Mutating a minibinder against a hemipteran oxysterol-binding protein

The target is an oxysterol-binding protein from Hemiptera, possibly a single domain of it, with the sequence: MAPEIYSILIFLKSYIGDSEQVSITSVIVTDGPVPWCTADQLTFISEQVSHHPPISAFYAEHVAKRASLCAHVWTKSKFLGLSIGVHNVGWGTVKLHDFGEDYVCTFPNGYGRSILTVPWIELGGSTTIKCSQSGYHANVEFHTKPFYGGKKHRITTEVFARNEKKPFLVVQGEWNGAMEAKWADGIQ

The starting minibinder has the sequence: VQVFVLSDEKEAKEALKSMLDQALQALPDFFKNDDDDDDRDEPLPKFSPKLTEAVAMMMAIKLYSVV

All structures and binding effects described here are predictions, and none has been measured.

The first candidate carries F47V in the binder's second helix, where Phe47 rests against the target's Ile84, Val86, Gly112 and Ile121. Predicted binding is weaker, so the starting design remains the current lead. The mutant cannot be placed reliably on the target. Valine is hydrophobic too, but it is probably too short to cover this patch.

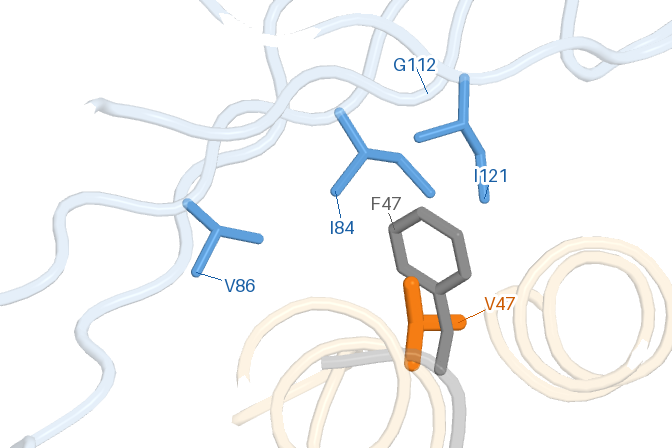
F47V beside target Ile84, Val86, Gly112 and Ile121, with the old side chain gray, the new one orange and the target's residues blue. Only one of the repeated predictions is pictured each time, with dashes for its possible hydrogen bonds; the description keeps to bonds found in a majority of the models.

V5F and T52W are tried together. Val5, on the binder's strand, touches target Cys37 and Gln41, while Thr52, in the second helix, meets target Phe58 and Val73 and hydrogen-bonds to Thr75 and Asn88. The pair is expected to hurt and is dropped. No dependable binding mode emerges. Tryptophan may overfill the space around position 52, although either mutation could be responsible.

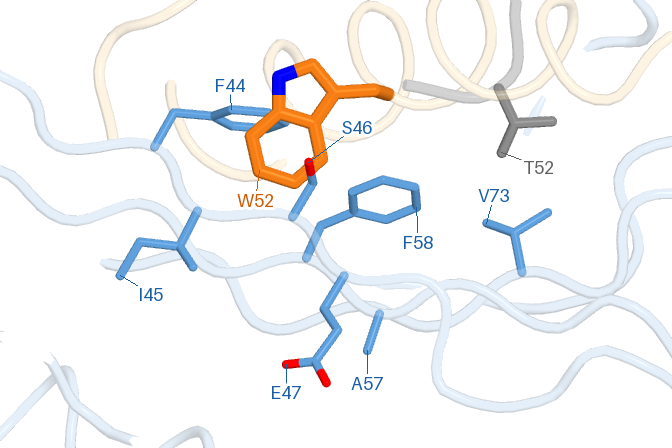
T52W overlaid on the earlier design's pose, near target Phe44, Ser46, Phe58 and Val73.

S48A and M58E both alter the second helix. Ser48 hydrogen-bonds to target Ser77 and touches Val86, and Met58 lies against target Leu123, Phe142 and Trp175. The modelled interface improves, and this candidate becomes the current lead. Ala48 keeps only the Val86 contact, and Glu58 has no lasting partner. Binder Val66 gains a backbone hydrogen bond to target Lys65, while binder Leu20 and Leu27 lose some packing. These changes do not readily explain the gain, though alanine's preference for helices may contribute.

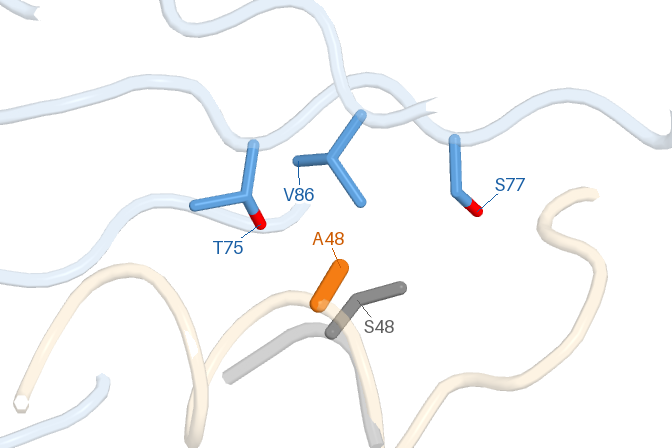
S48A with target Thr75, Ser77 and Val86.

F47Y adds a hydroxyl to the binder ring that sits against target Ile84, Val86, Gly112 and Ile121. The candidate is inferior by the score and is set aside. Its placement is uncertain, but burying a polar group here would plausibly be costly. Taken with F47V, this suggests that the patch prefers a side chain both large and nonpolar.

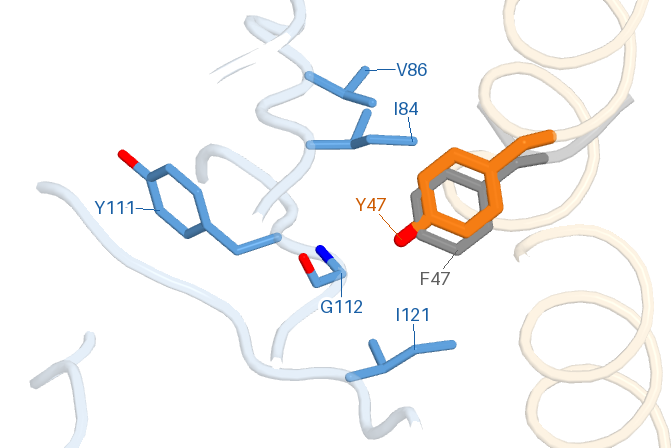
F47Y among target Ile84, Val86, Tyr111, Gly112 and Ile121.

The next candidate combines E53D and E58P in the second helix. Glu53 lies along target Phe44, Ser46 and Phe58 and hydrogen-bonds to that serine, whereas Glu58 makes no persistent contact. Predicted binding is much weaker, and neither mutation is kept. The model finds no convincing complex. Aspartate may fall short of the serine, and proline may disrupt the helix; this pair cannot separate the two effects.

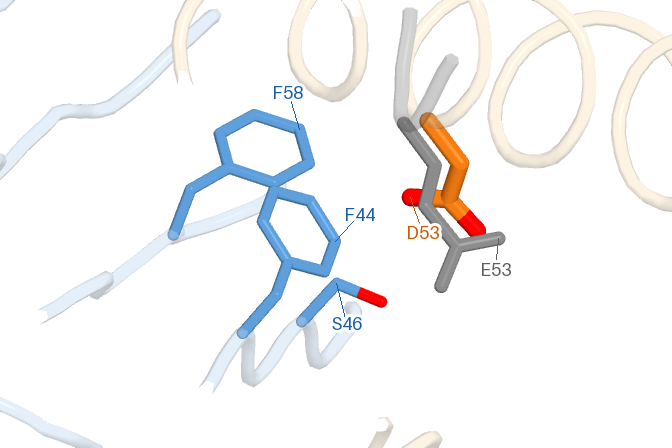
E53D with target Phe44, Ser46 and Phe58.

F4L changes the binder's strand and A15L its first helix. Phe4 pairs with target Phe44 through a backbone hydrogen bond and also packs against it, while Ala15 has no regular partner on the target. This candidate is predicted to bind far worse and is discarded. It has no well-defined position on the target. Losing the ring could loosen the strand pairing, or the larger residue at position 15 could disturb the binder's own fold.

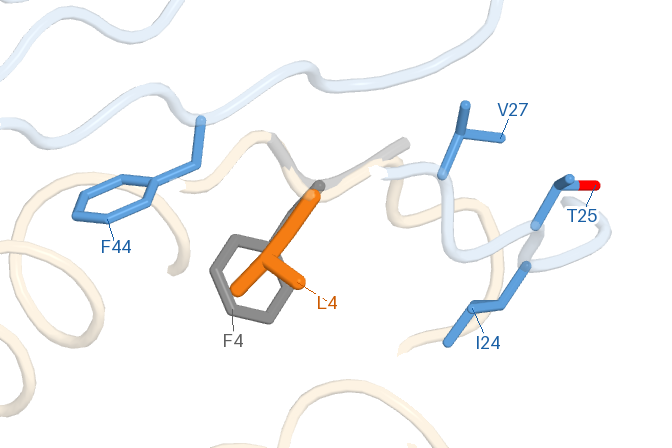
F4L near target Ile24, Thr25, Val27 and Phe44.

E58P now appears alone, replacing a binder glutamate that does not consistently touch the target. It is expected to hurt greatly, and the current lead stands. Again no reliable complex forms in the model. Proline lacks the backbone amide hydrogen that a helix needs, so it probably distorts the helix carrying much of the interface. It could by itself account for the earlier result with E53D, leaving the aspartate's effect unknown.

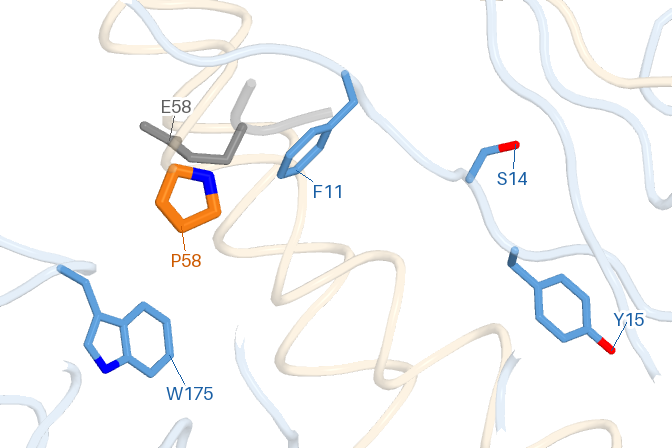
E58P with target Phe11, Ser14, Tyr15 and Trp175.

E42P is paired with A56W. Binder Glu42 lies in a loop without a stable target contact, and Ala56, in the second helix, faces target Phe44, Phe58 and Phe107. The modelled interface deteriorates sharply, so both are dropped. The new contacts cannot be assigned with confidence. Alanine seems to fit closely among those rings, leaving little room for tryptophan, but the proline may share the blame.

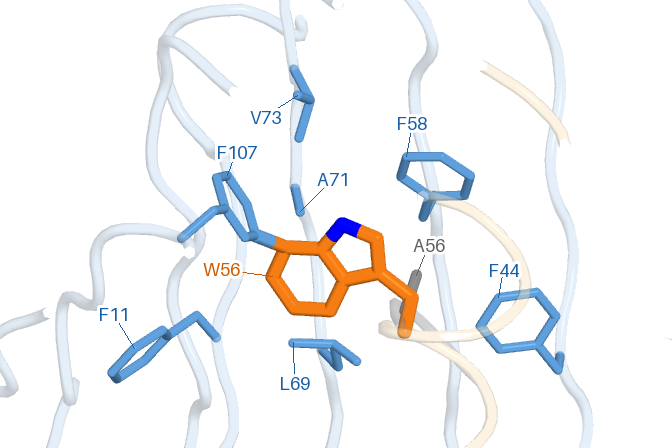
A56W amid target Phe44, Phe58, Leu69, Val73 and Phe107.

V1Q replaces the binder's N-terminal valine, which touches target Glu47. Predicted binding is stronger, and the mutation joins the current lead. Gln1 touches the same glutamate, so the contacts offer no clear explanation. A polar amide may simply suit a chain end beside a charged residue better than valine does.

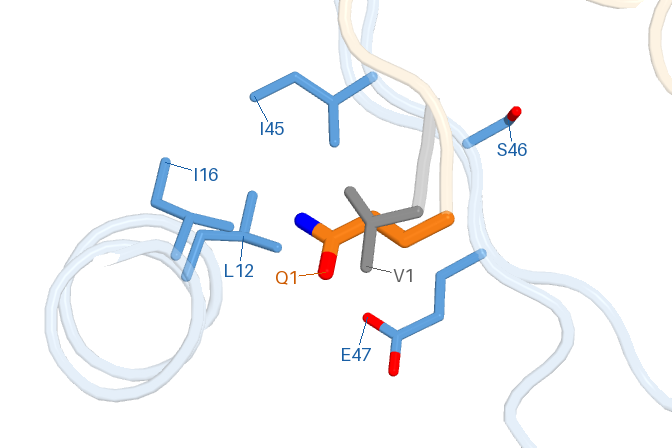
V1Q beside target Ile45, Ser46 and Glu47.

L20D and F30L both fall in the first helix, where Leu20 only grazes target Ile121 and Phe30 lies against target Phe79 and Ile84. The candidate is far inferior by the score and is not kept. Asp20 still brushes Ile121, but Leu30 retains only Ile84. The binder shifts: its Phe47 loses target Ile121, and its Leu63 and Tyr64 rearrange their contacts. A charge in hydrophobic surroundings, the missing ring or both may unsettle the first helix.

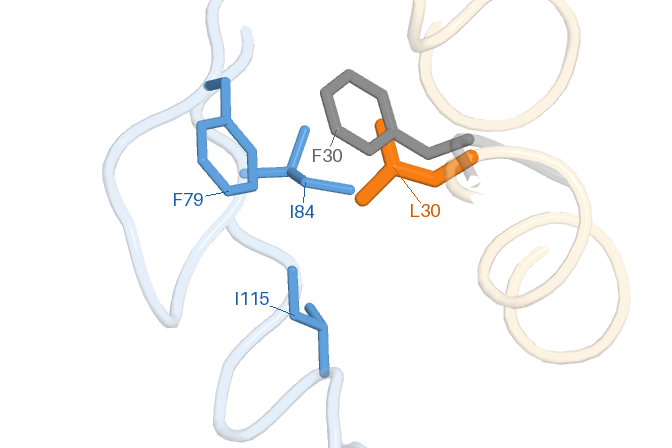
F30L with target Phe79, Ile84 and Ile115.

T52Q and Y64H sit toward opposite ends of the second helix. Thr52 contacts target Phe58, Val73, Thr75 and Phe107 and hydrogen-bonds to Asn88. Tyr64 rests on target Leu42 and His62, with a backbone hydrogen bond to Lys65. The pair is predicted to bind much worse and is rejected. No trustworthy arrangement is found. Glutamine may be too long for its enclosed site, and histidine may cover less surface than tyrosine.

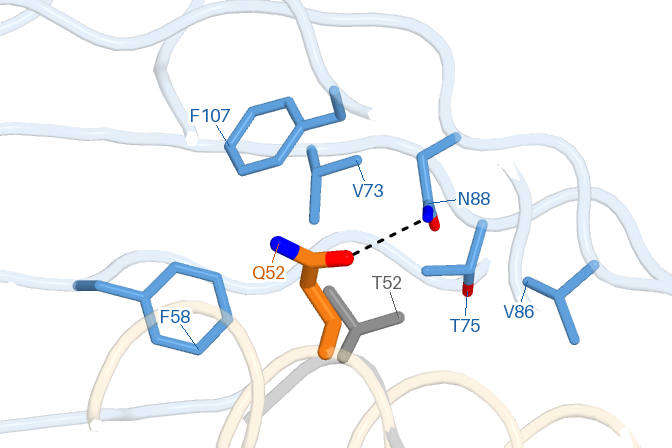
T52Q with target Phe58, Val73, Thr75, Val86, Asn88 and Phe107.

F30K and E53P change one residue in each helix. Phe30 touches target Phe79 and Ile84, and Glu53 contacts target Phe44 and Phe58 while hydrogen-bonding to Ser46. Predicted binding weakens greatly, leaving the current lead in place. The model cannot settle on a complex. Lysine would bring charge to a nonpolar patch, and proline would remove the hydrogen bond and probably strain the helix, so either could be at fault.

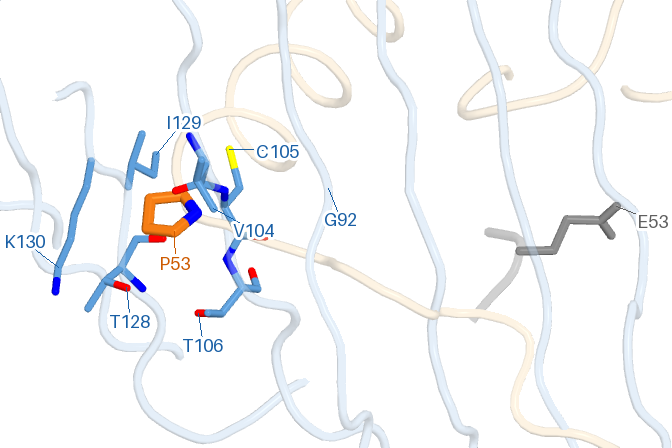
E53P superimposed on the earlier design's pose, with target Val104, Cys105, Thr106 and Ile129.

Next come L27M and E42R. Leu27, in the first helix, meets target Ile84, Gly112 and Pro119, and the binder's loop residue Glu42 just reaches target His52. Predicted binding is essentially unchanged, and the mutations are not adopted. Met27 trades Ile84 for target Ile115, Arg42 finds no lasting partner, and binder Lys62 picks up target Tyr15. One flexible hydrophobic side chain appears to stand in for another.

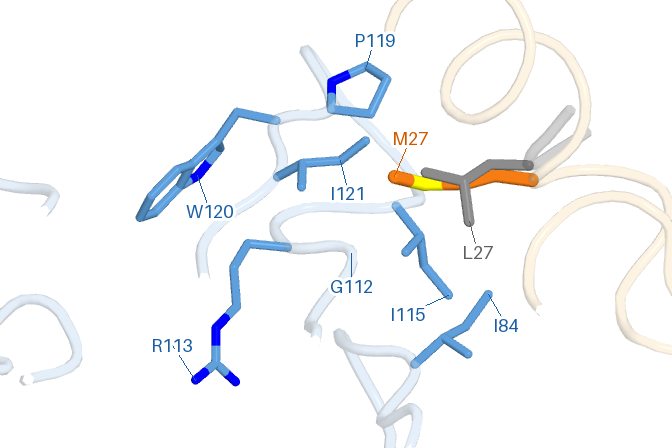
L27M with target Ile84, Gly112, Ile115 and Pro119.

F4Y is combined with T52A. Binder Phe4 pairs with and leans on target Phe44, while Thr52 sits among target Phe58, Val73, Thr75 and Phe107 and hydrogen-bonds to Asn88. This candidate is superior by the score and becomes the current lead. Tyr4 preserves the strand contacts, Ala52 touches only Phe58, and binder Ala56 loses Phe107. Added contact therefore does not explain the gain. Alanine may stabilize the helix or relieve crowding, consistent with the poorer candidates containing Trp52 or Gln52, but the tyrosine could also be responsible.

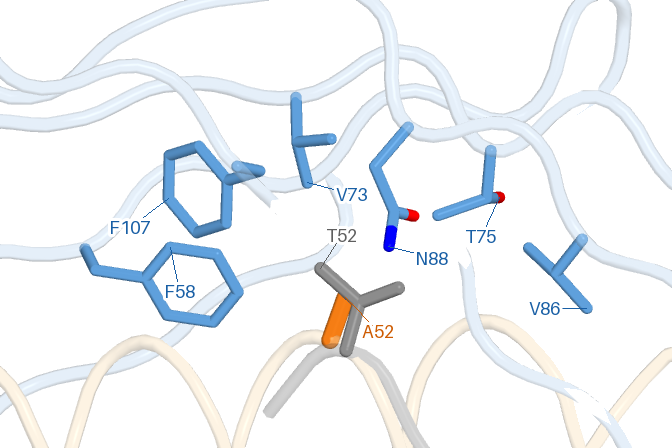
T52A with target Phe58, Val73, Thr75, Asn88 and Phe107.

D41L and M57W follow. Binder Asp41 is a loop residue with no consistent target contact, and Met57, in the second helix, touches target Phe44. Together they are expected to hurt badly, and both are discarded. The binding mode becomes uncertain. Several binder residues already surround Phe44, so a rigid tryptophan may not fit, although an effect of the loop mutation cannot be excluded.

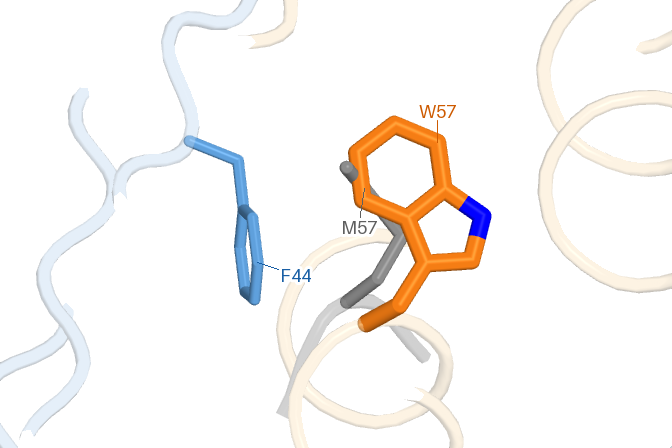
M57W beside target Phe44.

Another candidate carries L6F and K62V. Leu6, on the binder's strand, packs against target Leu42 and shares a backbone hydrogen bond with it, while Lys62, in the second helix, touches target Ser14. The candidate is predicted to bind better and takes over as the current lead. Phe6 keeps the interactions with Leu42, Val62 has no regular target partner, and binder Leu63 gains contact with target His62. The ring may cover Leu42 more fully, or valine may let the helix end settle differently; neither is tested alone.

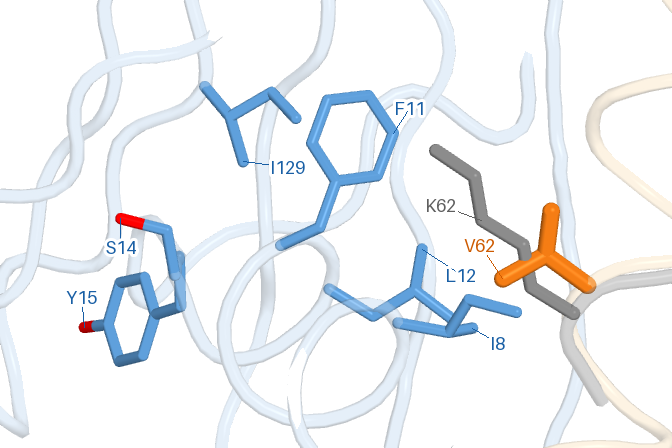
K62V near target Phe11, Ser14 and Tyr15.

V66W alters the binder's C-terminal loop, where Val66 touches target Lys65 and Leu96 and makes a backbone hydrogen bond to the lysine. The modelled interface deteriorates greatly, so valine stays. Trp66 keeps those interactions and adds target Phe99, while binder Leu63 loses target His62. The bulky ring may displace the end of the helix, but such modest contact changes do not account for the size of the loss.

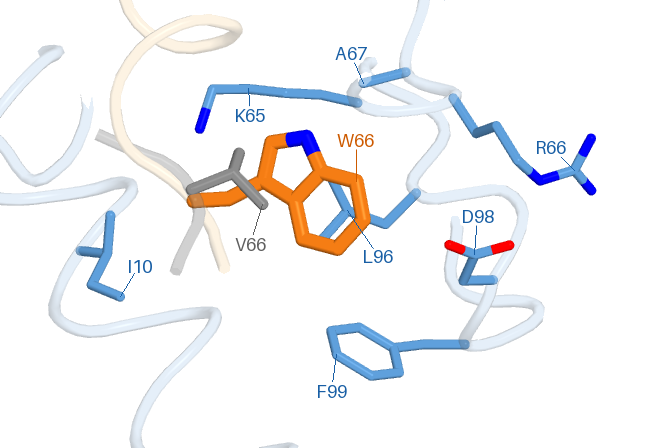
V66W with target Lys65, Leu96 and Phe99.

The best design overall carries V1Q, F4Y, L6F, S48A, T52A, M58E and K62V. It is far superior to the starting design by the score, and its interface is modelled with confidence. Its sequence is: QQVYVFSDEKEAKEALKSMLDQALQALPDFFKNDDDDDDRDEPLPKFAPKLAEAVAMEMAIVLYSVV

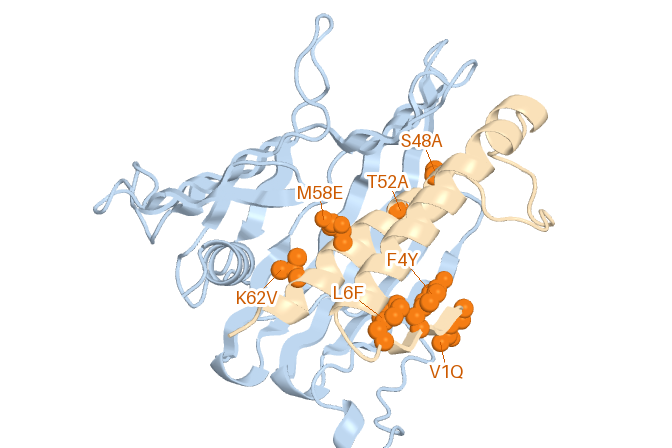
The final complex, with the target pale blue, the binder pale orange and the side chains that differ from the start as orange spheres.

The predictions favor a binder whose strand pairs, through positions 2, 4 and 6, with the backbone of target Ser46, Phe44 and Leu42. The best version has aromatic residues at 4 and 6 and glutamine at 1. The first helix supplies hydrophobic side chains at 24, 27, 30 and 31 to the target surface around Phe79, Ile84, Ile115 and Pro119. In the second helix, phenylalanine is preferred to valine or tyrosine at 47, Glu53 hydrogen-bonds to target Ser46, and Leu51, Val55, Met57, Met59, Leu63 and Tyr64 provide broad packing, with small alanines at 48, 52 and 56.

The predictions disfavor proline within the second helix, even at a position that does not touch the target, and tryptophan at binder position 66. Less certainly, because the mutations come in pairs, they also disfavor added bulk at 52, 56 and 57, charge at 20 and 30, and replacement of the rings at 4 and 30 by leucine or at 64 by histidine.